A nanobody against the endoribonuclease YbeY

A phenylalanine on a β-strand of YbeY was the landmark of this site, with leucines beside it and acidic side chains nearby. The target was the Berkelbacteria version of this endoribonuclease, and the binder was a 115-residue nanobody. Every structure and outcome here came from a computational prediction, and none was measured at the bench.

Target sequence: MSHVIELVEDVRSPVSHDVLAKHLRQILDANFHQFATVEVLMTTDAKIQELNRIHRAKDTVTDVLSFPTAIDSEQGLVVPELTKTVYLGTIVISIPQAKRQIGHFGQDLSAEVLGLAEHGLRHLLGHDHDEDGQWKE

Starting nanobody: QVQLQESGGGLVQPGGSLRLSCAASGSISRFSLIGWYRQPPGKQREWVATIFVLGGILYADSVKGRFAISRDNAKNTVYLQMNDLKPEDTAVYYCNAYRGGRDSWGQGTQVTVSS

Folding the sequences together gives this model.
């Protein structure tokens, strides 16, 4: 049994599902005591700007948004392994914005997108950073 | 190109309920986001609710607790259950399906809440 990482490619992901899932599972293994499900949506500037405006009252492009939403198992898309996990939510990443900011989290597009996904996961986990910027248990 | 057709609108008294349906001509499971928007008289179209691929759901603050979005992938249909309707919910309601930078819109269904 393992954490479930679903990759939704509204825009082609520069990171394969296997690489993304491995990275995020390592973070979950270290920071979450149950098996989790996380959705990652790779999308455009226009769509993330719309989501940012609607949900954060900011009509700007941003790099990543996290939505800690519940799944309705009676009405949603549910696979058998998902029924045995805690759905943490959805991470939304703008690939065009990630391209423009390469160097913020990583030295190429793939590393930048992985860093954004990790940042989004930290927000889903509800952790703040301590005064040194370290992950708290 | 998927075709979307809304139904279930009508005239209802305040406090009443309606269930909107959005029938798609093809599979809805292939879309990144599916949702409902509305356009009140004389105003711009505004977002109401979104459902993600895995069934995560978001609502506008104005409808939270009163409206429920759902989907039935086998029937290629998205629903909006609207409870405790108010005059300010009067609008044309549109279904939207989004993938790959492209939105597909229905023609809309009128909801009128009148005292």
């Amino acid at each position: 049994m393992s954490h479930v990482i679903e990759l939704v490619e509204d825009v082609r992901s520069p990171v394969s599902h296997d690489v993304l899932a491995k990275h995020l599972r390592q973070i979950l293994d270290a920071n979450f005591h149950q098996f989790a499900t996380v959705e990652v949506l790779m999308t455009t500037d226009a769509k993330i700007q719309e989501l940012n405006r609607i949900h954060r009252a900011k009509d700007t492009v941003t790099d990543v948004l996290s939505f800690p939403t519940a799944i309705d198992s009676e009405q949603g898309l549910v696979v058998p392994e998902l029924t045995k996990t805690v759905y943490l939510g959805t991470i939304v990443i703008s690939i065009p914005q990630a391209k423009r900011q390469i160097g913020h989290f990583g030295q190429d597009l793939s590393a930048e997108v992985l860093g954004l996904a990790e940042h989004g996961l930290r927000h889903l986990l509800g952790h703040d950073h301590d005064e040194d910027g370290q992950w708290k248990e | 190109q998927v075709q979307l057709q809304e139904s279930g609108g009508g005239l209802v008294q305040p406090g009443g309920s309606l269930r909107l349906s959005c029938a798609a001509s093809g599979s809805i499971s292939r879309f990144s986001l599916i949702g409902w928007y509305r356009q009140p008289p004389g105003k711009q179209r505004e977002w109401v609710a979104t459902i993600f691929v895995l069934g995560g759901i978001l609502y506008a603050d104005s409808v939270k607790g009163r409206f429920a979005i759902s989907r039935d992938n086998a029937k290629n249909t998205v629903y909006l259950q609207m409870n405790d309707l108010k005059p300010e919910d009067t609008a044309v309601y549109y279904c939207n399906a989004y993938r790959g930078g492209r939105d597909s819109w229905g023609q809309g269904t009128q909801v009128t809440v009148s005292s």

Numbering runs sequentially along each chain, without an antibody scheme. In the starting model, the nanobody's CDR2 lay across the strands bearing that phenylalanine, target F67. CDR1 and CDR3 met the target's loop residue D10 and helical K47, while framework Y37 and W47 leaned on the helix at target E50 and I54. Every swap was in the nanobody, and each variant was compared with its parent, the best design up to then.

1. L54V/D103N. In CDR2, L54 rested on target E6, E39 and Y87, while D103 in CDR3 only grazed target K47. Basically, the pair pushed predicted binding sharply downward, and the starting design remained the parent. The variant could not be placed on the target with confidence. Valine is shorter than leucine and asparagine lacks aspartate's charge, so lost reach or lost attraction to the lysine could have been responsible.

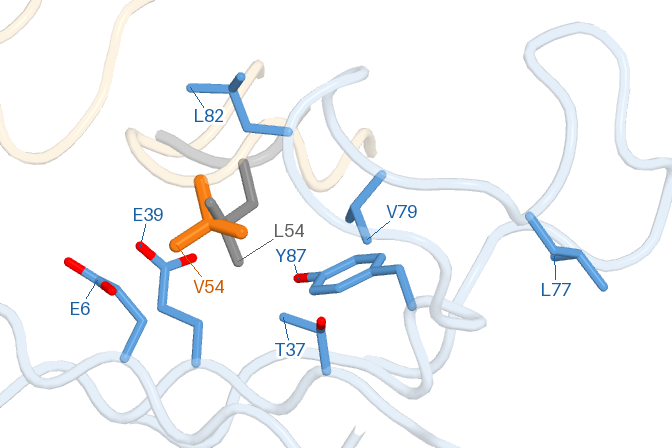
L54V near target E6, E39 and Y87, with the old side chain gray, the new one orange and the target's residues blue. Dashes in these pictures mark polar contacts in a single prediction; the discussion ignores those that don't recur across predictions.

2. Y98F. This CDR3 tyrosine lay against target D10 and K47 and hydrogen-bonded to target T44. Predicted affinity was greatly improved, and the variant became the parent. F98 kept the D10 and K47 contacts without the T44 bond. Elsewhere, the backbone of binder L54 gained a hydrogen bond to target E39, and binder W47 and L58 let go of target H55. Perhaps the hydroxyl cost more to strip of water than its bond repaid, and the plain ring let the nanobody settle better.

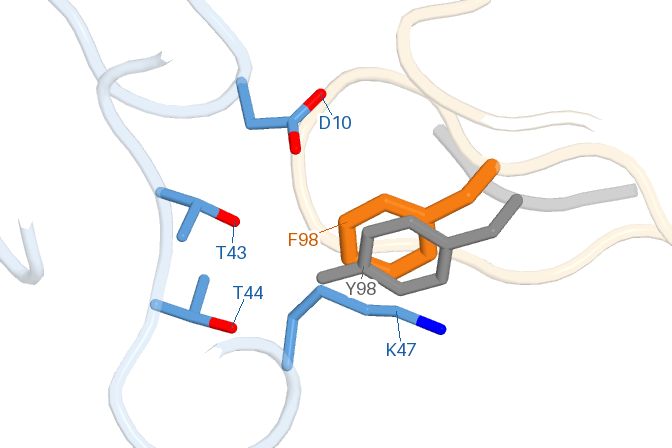
Y98F among target D10, T43, T44 and K47.

3. F52S. The CDR2 ring of F52 sat against target F67 and T90. With serine installed, the nanobody was predicted to be a far inferior binder, and the swap was dropped. No reliable pose emerged. A small polar side chain would presumably leave the greasy surface around target F67 uncovered.

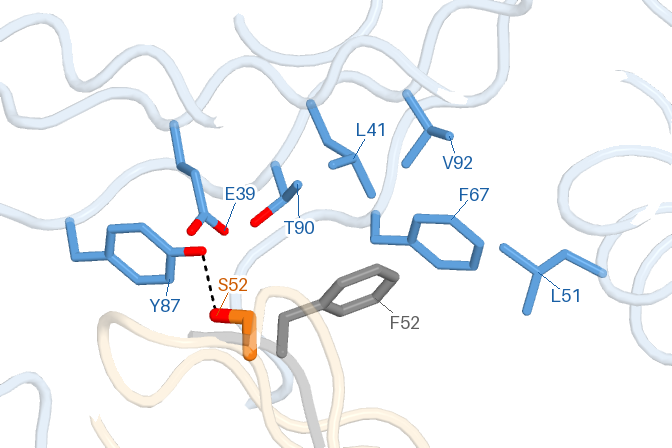
F52S with target L41, L51, F67, T90 and V92.

4. F52L/L54V/G55A. All three lay in CDR2: F52 on target F67 and T90, L54 on target E6, E39 and Y87, and G55 just brushing target L77 and Y87. The combination greatly reduced modelled affinity and was not kept. L52 reached target L51 and F67 but not T90, and A55 met target Y87. V54 only skimmed target E39 and P80, without the backbone bond to E39. New contacts from binder L33 to target L51 and binder V53 to target E39 evidently did not compensate. Valine at 54 had now appeared in two poor variants, which made it a suspect, though never on its own.

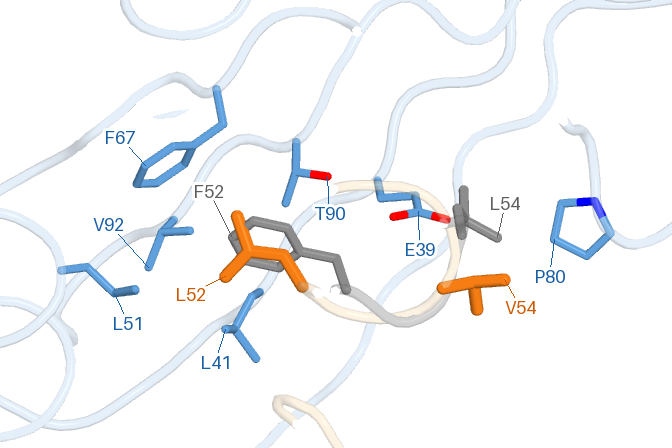
F52L and L54V with target E39, L51, F67, P80 and T90.

5. F98N. The parent's F98 lay against target D10 and K47. Asparagine sent computed binding steeply downward, so phenylalanine stayed. The model found no convincing arrangement for the complex. Set beside the tyrosine result, this suggested that the position wanted a broad nonpolar face, able to cover the hydrocarbon stem of the target lysine, more than a hydrogen-bonding group.

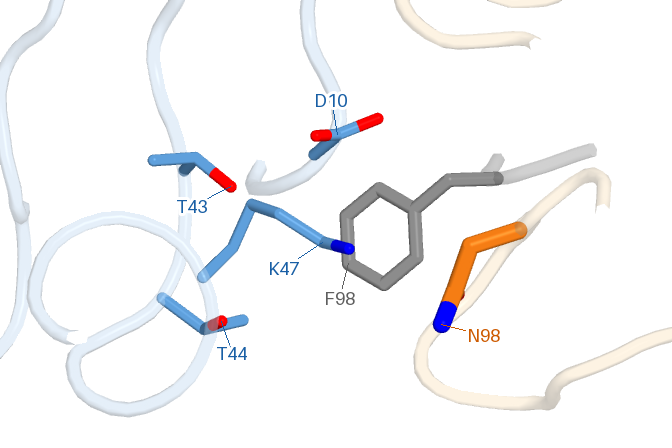
F98N near target D10, T44 and K47, with the variant laid onto the earlier design's pose.

6. L54M/G100A. L54 touched target E6, E39 and Y87, with its backbone bonded to E39, and the backbone of G100 in CDR3 bonded to target D10. Predicted affinity was essentially unaltered, and the parent was retained. Both backbone bonds survived, and M54 held E6 and E39 but not Y87. The pose shifted, returning binder W47 and L58 to target H55. Methionine, flexible and nonpolar, seemed a fair substitute for leucine, and a bond made by the main chain could plausibly tolerate alanine's methyl group.

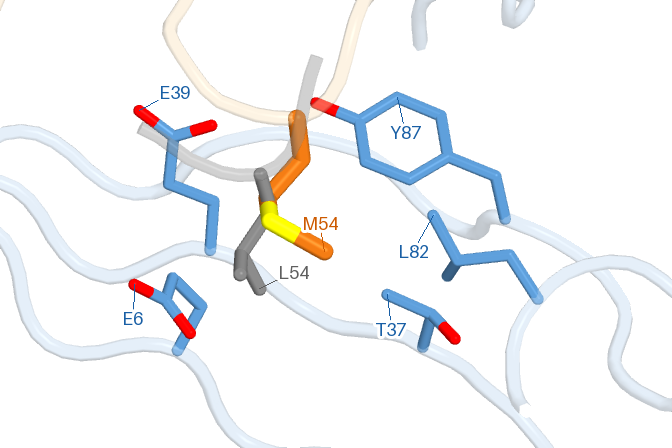
L54M with target E6, T37, E39 and Y87.

7. F52Y. This swap added a hydroxyl to the ring that contacted target F67 and T90. The resulting nanobody was expected to bind far more weakly and was set aside. It adopted a different pose, with Y52 against target T69, A70 and I71. The likely reading was that the original niche had no room, or no polar partner, for the extra oxygen.

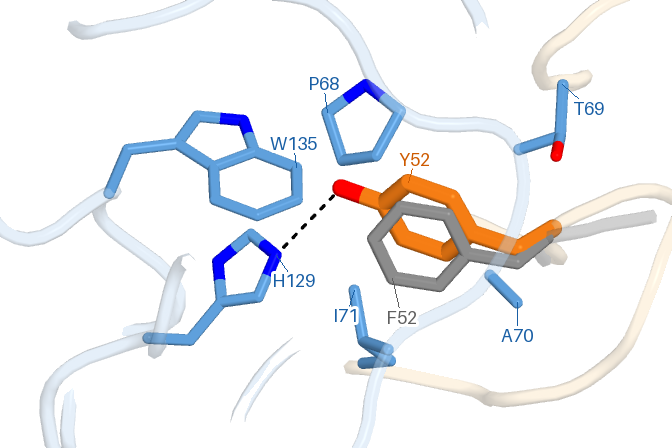
F52Y near target T69, A70 and I71, with the old binder laid onto the new pose.

8. L54H. The leucine again started out on target E6, E39 and Y87, its backbone bonded to E39. Histidine reduced predicted affinity, and the parent stood. H54 still touched both glutamates but lost Y87 and the backbone bond. The backbone of binder G56 bonded to target Y87, and binder W47 and L58 regained target H55. Since the methionine variant had also given up Y87 at no evident cost, the missing E39 bond was the likelier culprit, perhaps because a rigid ring displaced the loop.

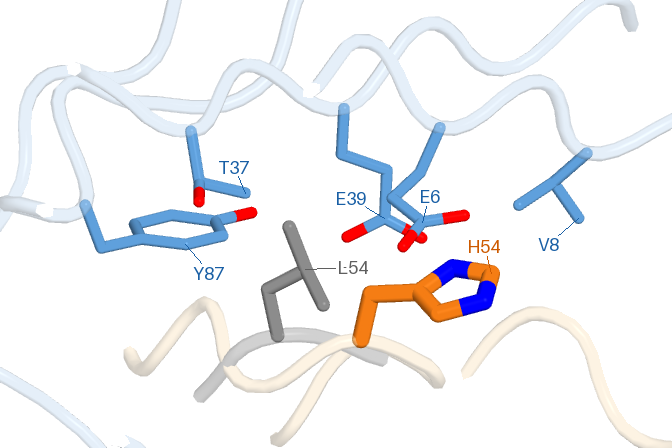
L54H with target E6, V8, E39 and Y87.

9. V53K/L54M/G100A. V53 in CDR2 rested on target V8, L54 lay on target E6, E39 and Y87, and G100 made its backbone bond to target D10. Together the swaps moved predicted binding upward, and all three passed into the new parent. K53 kept the V8 contact and formed a salt bridge with target E6. M54 retained all of leucine's contacts, A100 kept the D10 bond, and binder F52 picked up target V92. Because L54M/G100A had been neutral on the same parent, the lysine earned the credit in this background. Its stem could probably do valine's job while its charged tip reached the glutamate.

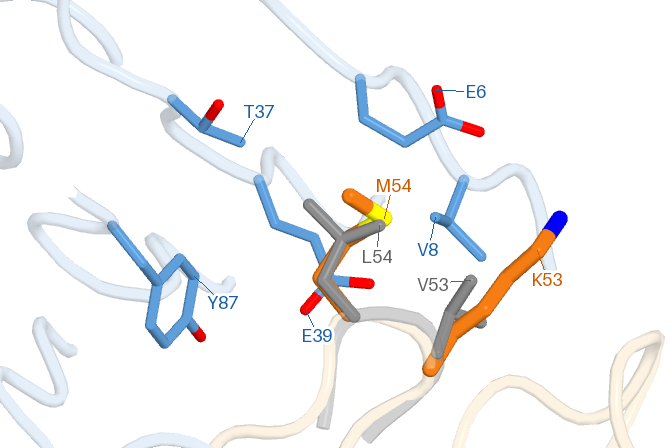
V53K and L54M with target E6, V8, E39 and Y87.

10. R30S/G56L. R30 in CDR1 had no consistent contact with the target, and G56 in CDR2 only brushed target Y87. Computed affinity improved, and this variant took over as parent. S30 also made no lasting contact, whereas L56 settled against target F67, Y87 and G89. Binder F52 traded target V92 for L51, and binder G101 gained a backbone-to-backbone hydrogen bond with target D10. Leucine filling space beside two aromatic rings was the natural explanation, although the swaps were not tested separately.

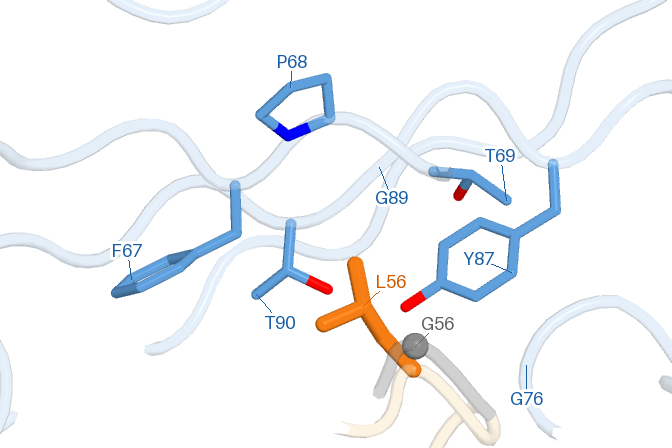
G56L with target F67, Y87, G89 and T90.

11. F52R. By now F52 was nestled among target L41, L51, F67 and T90. With arginine there, the model predicted a much poorer binder, and the parent was unchanged. No trustworthy pose was found. Burying a charge among these largely nonpolar side chains would be costly, which fitted the results with serine and tyrosine.

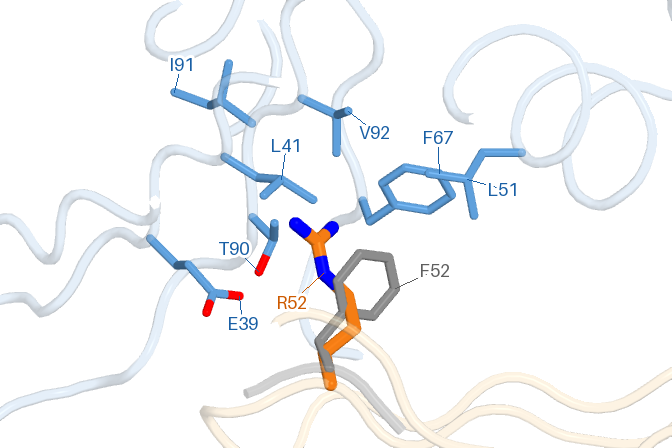
F52R near target L41, L51, F67 and T90, with the variant laid onto the earlier design's pose.

12. M54E/L56H/G101R. M54 touched target E6, E39, L82 and Y87 and bonded through its backbone to E39. L56 lay on target F67, Y87 and G89, and G101 in CDR3 made the main-chain bond to target D10. These substitutions severely reduced predicted affinity and were discarded. The binding mode became uncertain. A glutamate facing two target glutamates was an obvious hazard, but histidine on the aromatic patch or arginine in place of a flexible glycine could also have contributed.

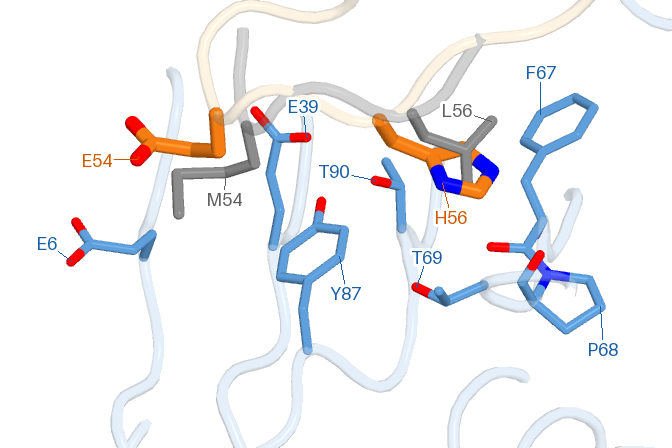
M54E and L56H with target E6, E39, F67 and Y87.

13. L33F/F52Y. L33 in CDR1 leaned on target K47, and F52 occupied the hollow formed by target L41, L51, F67 and T90. The two swaps drove expected binding far downward, and neither was carried on. The nanobody had no dependable placement. Tyrosine at 52 had already fared badly alone in an earlier parent and might have been enough here, so little could be concluded about L33F.

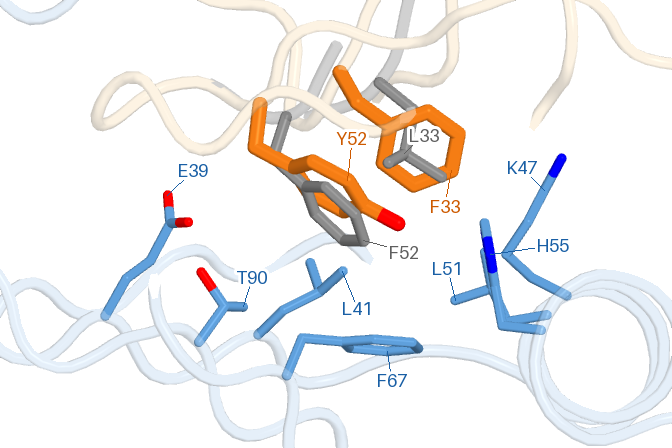
L33F and F52Y with target L41, K47, L51, F67 and T90.

14. L56F/A100G. L56 contacted target F67, Y87 and G89, and the backbone of A100 bonded to target D10. Modelled affinity was compromised, so the parent kept its place. F56 held F67 and Y87 but exchanged G89 for target T69, and G100 preserved the D10 bond. The larger ring may have fitted less snugly, or glycine may have loosened CDR3; the contacts did not settle which.

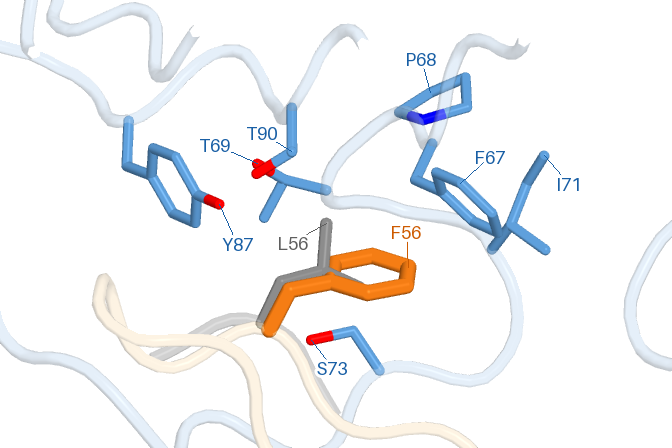
L56F with target F67, P68, T69 and Y87.

15. L58I/F98L/D103K. L58 in CDR2 touched target F67, F98 lay on target D10 and K47, and D103 by now formed a salt bridge with that lysine. With all three installed, the nanobody was predicted to be a far weaker binder, and it did not replace the parent. Its position on the target was unresolved. K103 would set like charges face to face and L98 would remove the ring, both plausible penalties, while the effect of I58 could not be separated.

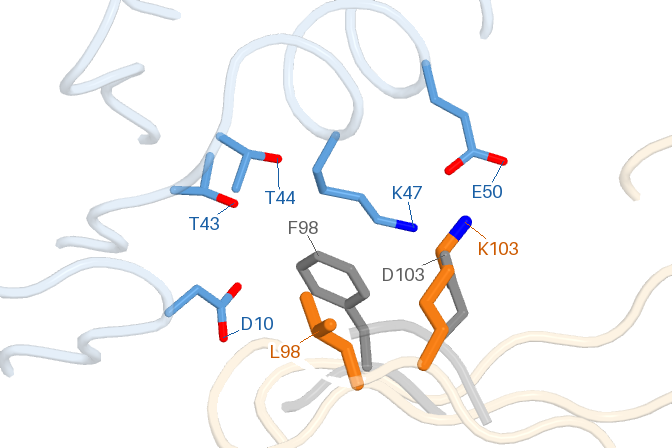
F98L and D103K near target D10, K47 and E50, with the variant laid onto the earlier design's pose.

The best design was variant 10, which differed from the start by R30S/V53K/L54M/G56L/Y98F/G100A. Its interface was modelled with confidence, and it was predicted to bind far better than the starting nanobody.

Final nanobody: QVQLQESGGGLVQPGGSLRLSCAASGSISSFSLIGWYRQPPGKQREWVATIFKMGLILYADSVKGRFAISRDNAKNTVYLQMNDLKPEDTAVYYCNAFRAGRDSWGQGTQVTVSS

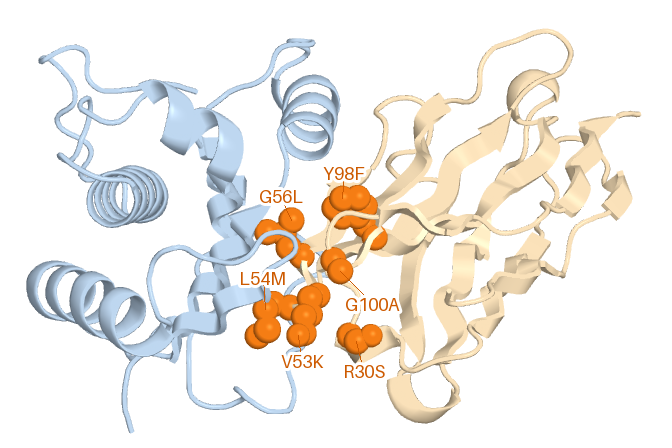
The whole final complex, with the target pale blue, the binder pale orange and the side chains that differ from the start as orange spheres.

For this target, the predictions favored two phenylalanines without hydroxyls: binder F52 among target L41, L51, F67 and T90, and binder F98 against target D10 and K47. Around them they favored lysine at binder 53 to pair with target E6, and leucine or methionine at 54 with its backbone bonded to target E39. Leucine at 56, beside target F67 and Y87, was also preferred, though on evidence from combined swaps. The best model further used binder S32 and the backbone at 100 and 101 to hold target D10, binder Y37 to bond to target E50, and binder D103 to pair with target K47.

The predictions argued against serine, tyrosine or arginine at binder 52, asparagine or tyrosine at 98, and histidine at 54. More tentatively, since these came only in combinations, they discouraged valine or glutamate at 54, histidine or phenylalanine at 56, and giving up the negative charge at 103.